# Side-chain replacements in a minibinder against a Bacillales peptide-binding protein

A tryptophan near the C terminus is the most distinctive residue of the site examined here, on a peptide ABC transporter substrate-binding protein from Bacillales. Its strand, together with other strands, loops and a helix, faced a 64-residue minibinder. All structures were computer models, and every effect on binding was predicted from them rather than measured.

Target sequence: MKFKKLCWGLILLCVMLTTACTNTTHTKDMGELYSLALDAYMPIDQGLNGAMKFIAIDMSNFKDIDETDKEQILKYFEKYNVEVMEASYEQLKDKGLFDPQTMALNGLLLRVEKTEISENQIVIEGSKYRSGLGAIGTKVIVQYKNGKWQVTKADTTWKS

Starting binder: SLDNMSKEELKKEFEKVFAEVEEEFIKKPGQLHPHMKWMYKNAKETGNYKQFIKYLLKQIKKLQ

Initially, the binder's second helix lay across target Tyr89, Met103, Tyr129 and Trp158, while its third helix reached Leu133 and Ser160.

## 1. Glu24 to Ile and His35 to Phe

Binder Glu24, in helix 1, had no stable target contact, whereas His35, in helix 2, touched target Tyr129, Gly132, Trp158 and Ser160 and hydrogen-bonded to the Gly132 backbone. The variant was predicted to bind far worse and could not be placed reliably. Phenylalanine cannot make that hydrogen bond, a plausible cause, although neither replacement was tested alone.

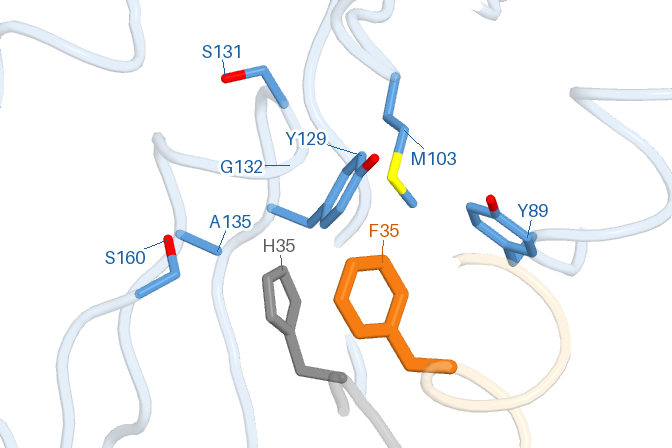
His35 to Phe, overlaid on the earlier pose, with the old side chain gray, the new one orange and target residues, including Tyr129 and Gly132, blue. Throughout, dashed lines are the polar contacts of just the one model drawn; the discussion ignores those that don't recur across predictions.

## 2. Tyr55 to Thr and Leu63 to Tyr

In binder helix 3, Tyr55 rested against target Leu133 and Ser160, while Leu63 had no lasting partner. The pair came out far behind in the prediction, with no dependable binding pose. Threonine may have been too small and polar to cover Leu133, though Tyr63 could have contributed.

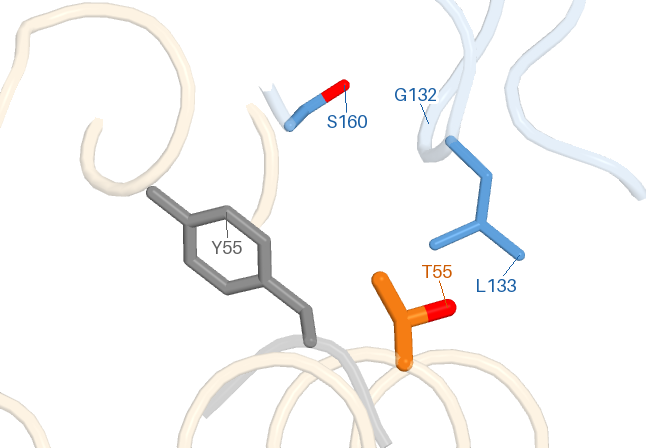
Tyr55 to Thr beside target Gly132, Leu133 and Ser160.

## 3. His33 to Asn and Met39 to Phe

The binder's loop residue His33 touched and hydrogen-bonded to target Trp158, and Met39 in helix 2 lay against target Met103 and Gly132. This variant underperformed in silico, and its placement was uncertain. Either losing the histidine ring or exchanging flexible methionine for a rigid aromatic could have spoiled the fit.

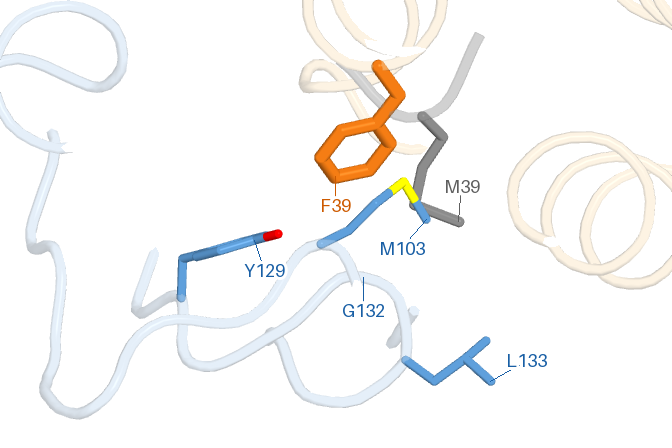
Met39 to Phe near target Met103, Tyr129, Gly132 and Leu133.

## 4. Tyr55 to Asn

Binder Tyr55, the partner of target Leu133 and Ser160, was next replaced alone. Predicted binding was far worse, and no reliable pose emerged. A short polar amide was probably a poor match for the leucine's hydrophobic surface.

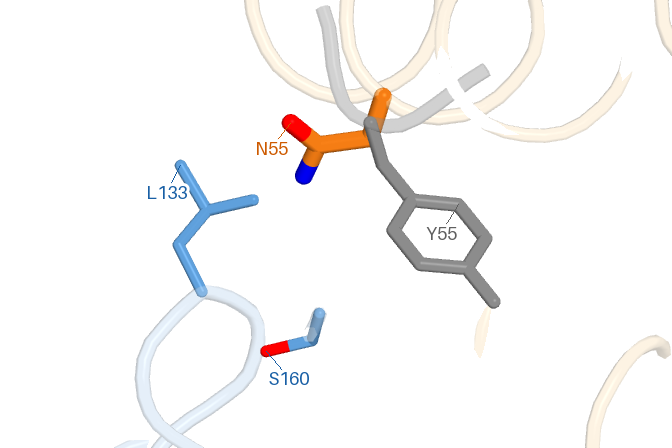
Tyr55 to Asn, overlaid on the earlier pose, with target Leu133 and Ser160.

## 5. His33 to Asn

This replacement removed the binder's imidazole ring from target Trp158 while leaving Met39 intact. It came out behind the starting design in the prediction. Asn33 still touched Trp158 but lacked the hydrogen bond, and a new bond from binder Asn48 to the target Pro100 backbone apparently did not compensate.

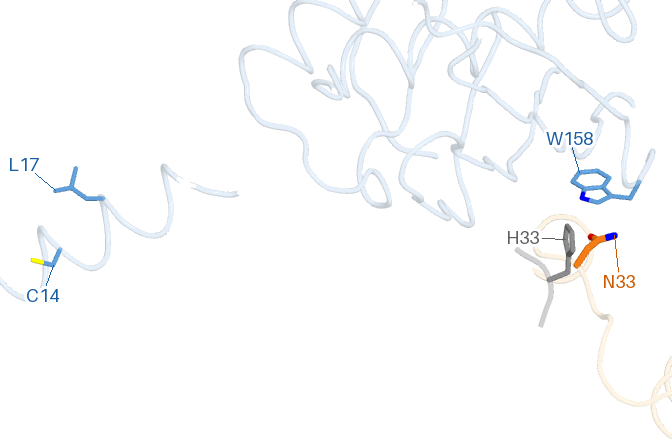
His33 to Asn with target Trp158, Cys14 and Leu17.

## 6. Glu20 to Tyr and Leu56 to Trp

Neither Glu20 in binder helix 1 nor Leu56 in helix 3 consistently touched the target. The variant was predicted to bind worse. The new aromatic residues also found no steady partners, so the contacts did not explain the result.

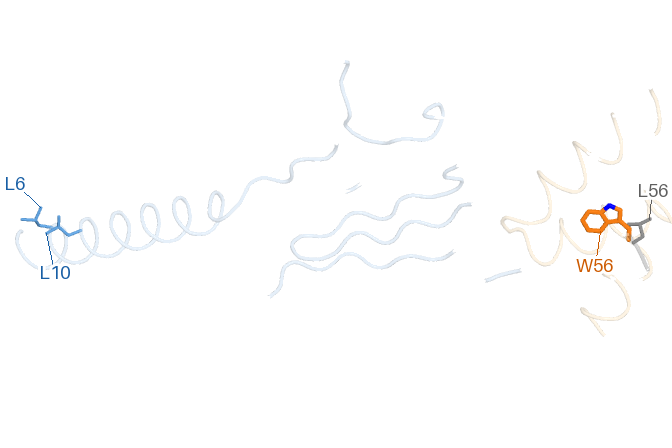
Leu56 to Trp with target Leu6 and Leu10.

## 7. Pro29 to Tyr and Asn42 to Glu

Pro29, in binder helix 1, had no stable contact, while Asn42 in helix 2 touched target Met103 and hydrogen-bonded to the Pro100 backbone. The variant outperformed the start in silico, and both replacements were carried forward.

In a shifted pose, Tyr29 lay against target Thr157 and Trp158. Glu42 hydrogen-bonded to target Tyr89, formed a salt bridge with Lys93 and touched Phe98 and Pro100. Binder Phe25 and Pro34 also reached Trp158, while His35 exchanged its target Gly132 and Ser160 contacts for a hydrogen bond to Ser127. Aromatic packing and charge pairing may both have helped, but their shares could not be separated.

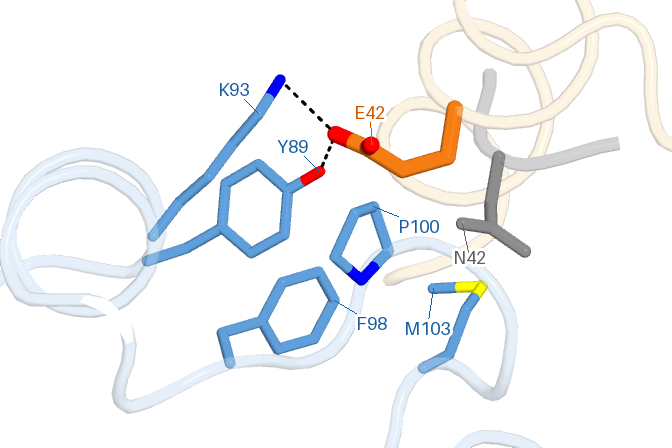
Asn42 to Glu among target Tyr89, Lys93, Phe98, Pro100 and Met103.

## 8. Phe52 to Pro

In the best design so far, Phe52 of helix 3 leaned on target Met103. Proline came out behind in the prediction. It made no steady contact, and binder Gln51 lost its hydrogen bond to the target Gln101 backbone, suggesting helix distortion as well as lost hydrophobic packing.

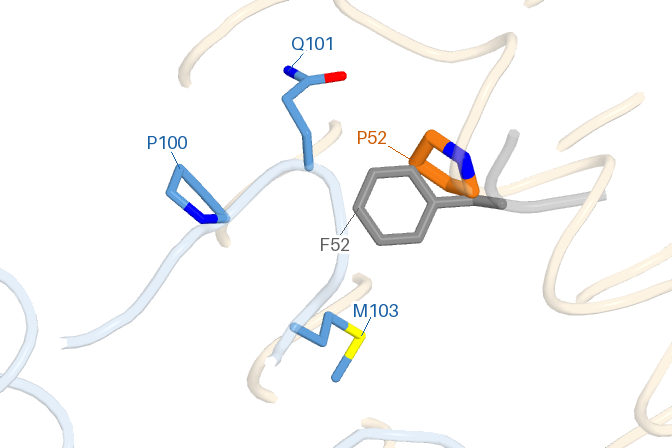
Phe52 to Pro near target Pro100, Gln101 and Met103.

## 9. Trp38 to Phe

Trp38, in binder helix 2, spanned target Tyr89, Leu109, Arg111 and Tyr129. The smaller ring underperformed in silico. It retained only Tyr89 and Arg111, and binder Glu42 lost its hold on Tyr89. Despite contacts gained elsewhere, this patch seemed to need the full breadth of an indole.

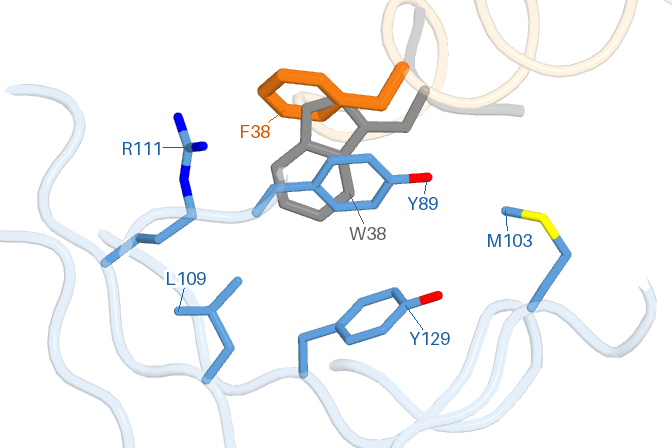
Trp38 to Phe among target Tyr89, Leu109, Arg111 and Tyr129.

## 10. Tyr29 to Glu

Binder Tyr29 covered target Thr157 and Trp158. With glutamate there, the design was predicted to bind far worse and had no trustworthy pose. A carboxylate probably suited this aromatic surface poorly, although that does not establish how much tyrosine had gained over proline.

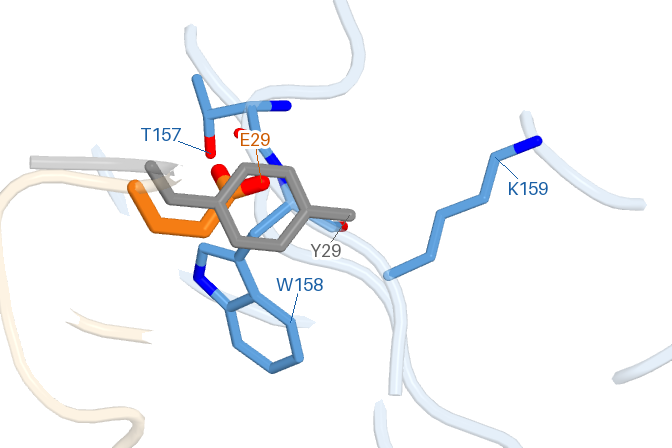
Tyr29 to Glu, overlaid on the earlier pose, with target Thr157, Trp158 and Lys159.

## 11. Glu45 to His and Tyr55 to Arg

Glu45 in binder helix 2 formed a salt bridge with target Lys93, and Tyr55 now touched target Thr102 and Leu133. The prediction put this variant far behind, without a settled pose. Removing the charge pair, placing a charge beside Leu133, or both could have been responsible.

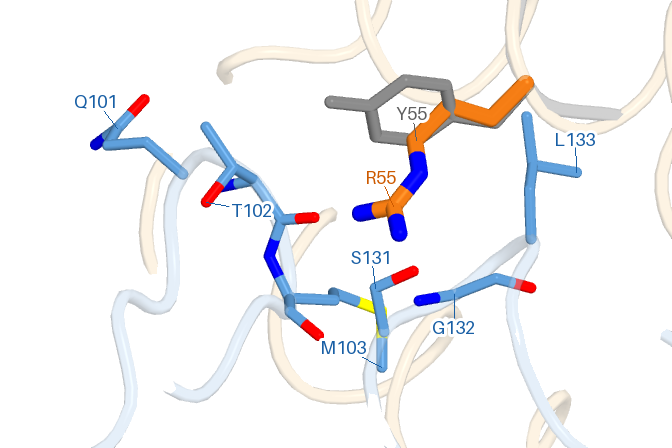
Tyr55 to Arg, overlaid on the earlier pose, near target Thr102, Met103 and Leu133.

## 12. Asn4 to Ser

Asn4 lay in the binder's N-terminal loop, without a regular target partner. Predicted binding was essentially unchanged, and the replacement was not kept. Serine likewise made no stable contact, consistent with a position outside the interface.

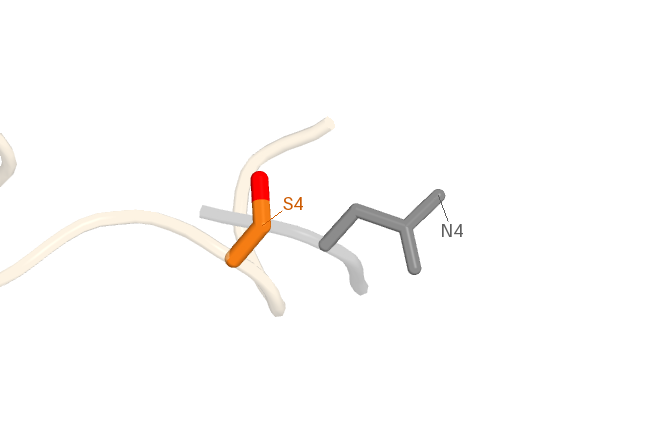
Asn4 to Ser, with no target residue near enough to be drawn.

## 13. Tyr55 to Leu

Here the binder ring lying against target Thr102 and Leu133 gave way to an aliphatic side chain. The variant was predicted to bind better and became the best design so far.

Leu55 kept the Leu133 contact, and binder Tyr29 gained a hydrogen bond to the target Lys159 backbone, although Glu42 left target Pro100 and Gln51 lost its bond to target Gln101. Taken with the threonine, asparagine and arginine variants, this suggested that position 55 needed hydrophobic bulk but not an aromatic ring.

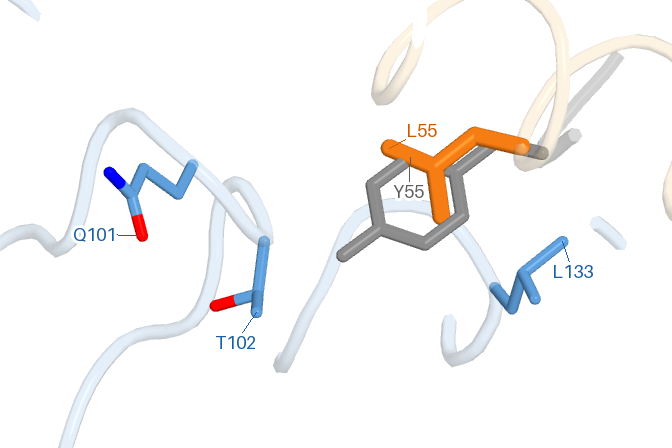
Tyr55 to Leu beside target Gln101, Thr102 and Leu133.

## 14. Leu55 to Lys and Lys62 to Arg

Binder Leu55 touched target Leu133, while Lys62, further along helix 3, hydrogen-bonded to the backbones of target Leu133 and Ser160. The pair underperformed in silico by a wide margin.

Lys55 reached target Met103 and Leu133 and bonded to the Thr102 backbone, but Arg62 only grazed Leu133 and Ser160, and binder Met39 lost Met103. A charge in the hydrophobic patch and the loss of Lys62's bonds were both plausible causes.

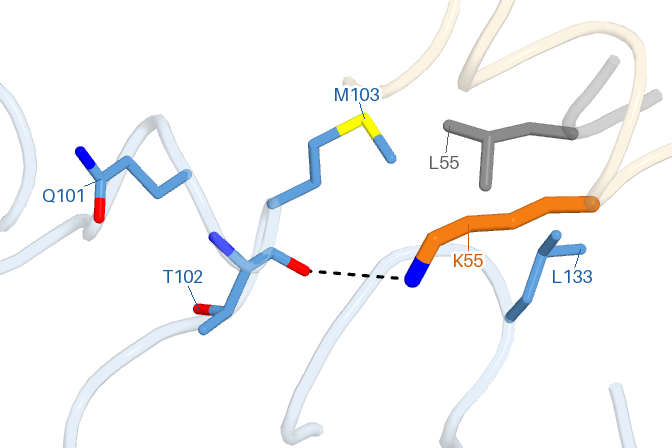
Leu55 to Lys near target Thr102, Met103 and Leu133.

## 15. His33 to Pro

By this stage, binder His33 rested on target Trp158 and hydrogen-bonded to Ser160. Proline came out ahead in the prediction and was retained.

Pro33 stayed against Trp158, joined by binder Gln31, and Tyr29 added packing against target Lys159. Binder Phe25 moved from Trp158 to Ser160, and His35 lost its bond to target Ser127. Unlike asparagine, proline offered the indole a ring and may have stiffened the loop in a suitable shape.

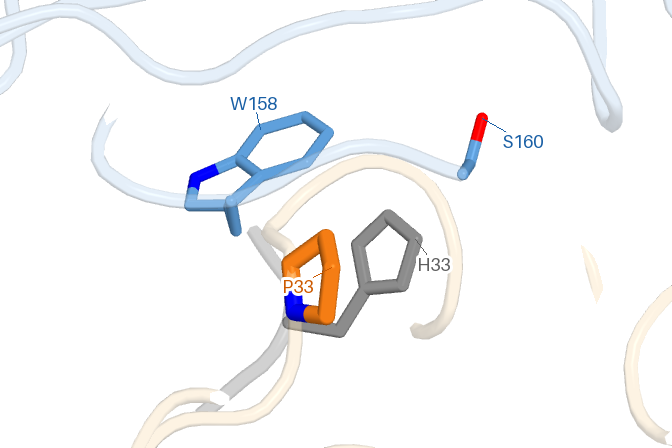
His33 to Pro beside target Trp158 and Ser160.

## 16. Lys62 to His and Leu63 to Trp

Binder Lys62 bonded to the target Leu133 and Ser160 backbones, while Leu63 merely brushed target Lys159. The variant was about level in the prediction and was not adopted. His62 had no steady contact, Trp63 remained peripheral, and binder Pro34 and Leu55 lost target Glu113 and Leu133, respectively. The contacts did not explain why these losses were tolerated.

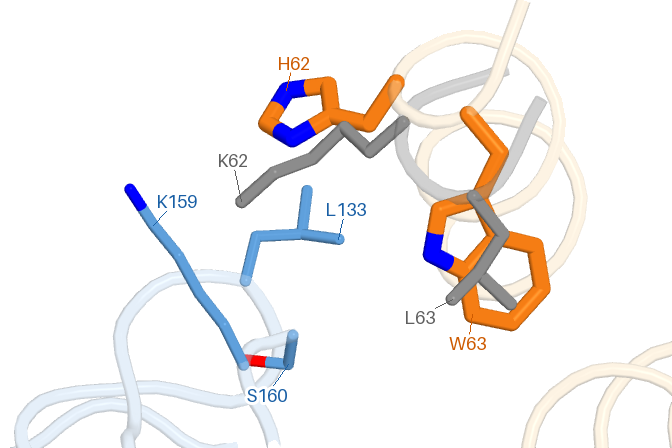
Lys62 to His and Leu63 to Trp with target Leu133, Lys159 and Ser160.

## 17. Pro33 to Thr

Binder Pro33 sat against target Trp158, just before helix 2. The threonine variant was predicted to bind far worse. Thr33 still touched Trp158, but binder Tyr29, Gln31 and Pro34 lost their packing against target Lys159, Trp158 and Glu113, respectively. New contacts with target Thr157 and Ser160 did not compensate, suggesting that proline had helped to position its neighbors.

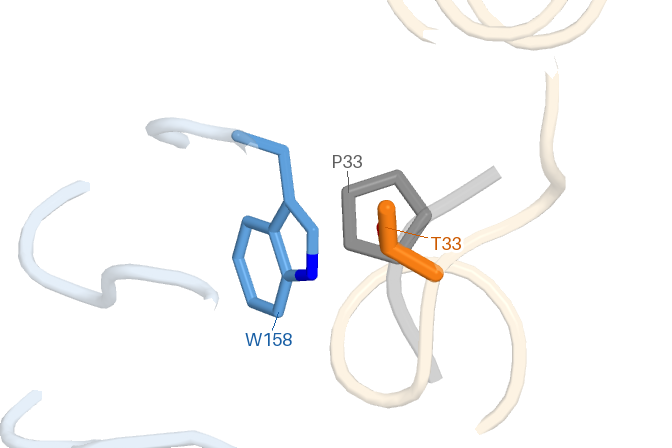
Pro33 to Thr against target Trp158.

## The best design and the target's preferences

Variant 15 ranked highest and was predicted to bind far better than the start. It combined Pro29 to Tyr, His33 to Pro, Asn42 to Glu and Tyr55 to Leu, and its interface was modelled with confidence.

Final binder: SLDNMSKEELKKEFEKVFAEVEEEFIKKYGQLPPHMKWMYKEAKETGNYKQFIKLLLKQIKKLQ

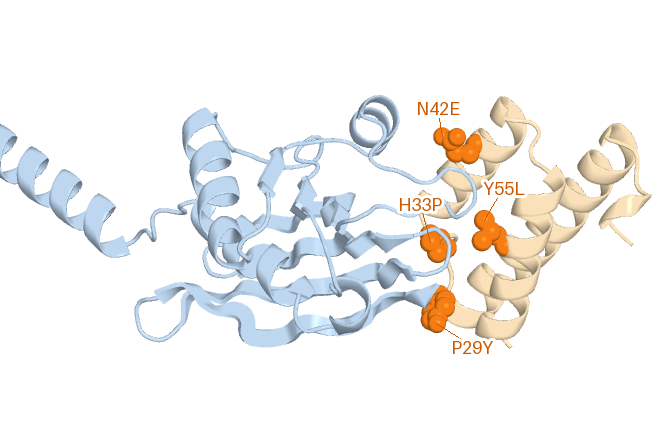
The final complex, with the target pale blue, the binder pale orange and side chains that differ from the start as orange spheres.

The predictions favored a binder that surrounded target Trp158 with rings: tyrosine at position 29, proline at 33, and the unchanged Pro34 and His35, the latter also bonding to the target Gly132 backbone. Along helix 2, they favored a broad tryptophan at 38 and acidic residues at 42 and 45 facing target Lys93, although the evidence for 35, 42 and 45 came only from paired replacements. Along helix 3, they favored hydrophobic side chains, with Phe52 against target Met103 and Leu55 against Leu133. The choices to avoid, on the same computed evidence, were small polar or charged residues at 55, glutamate at 29, asparagine or threonine at 33, a smaller ring at 38 and proline at 52.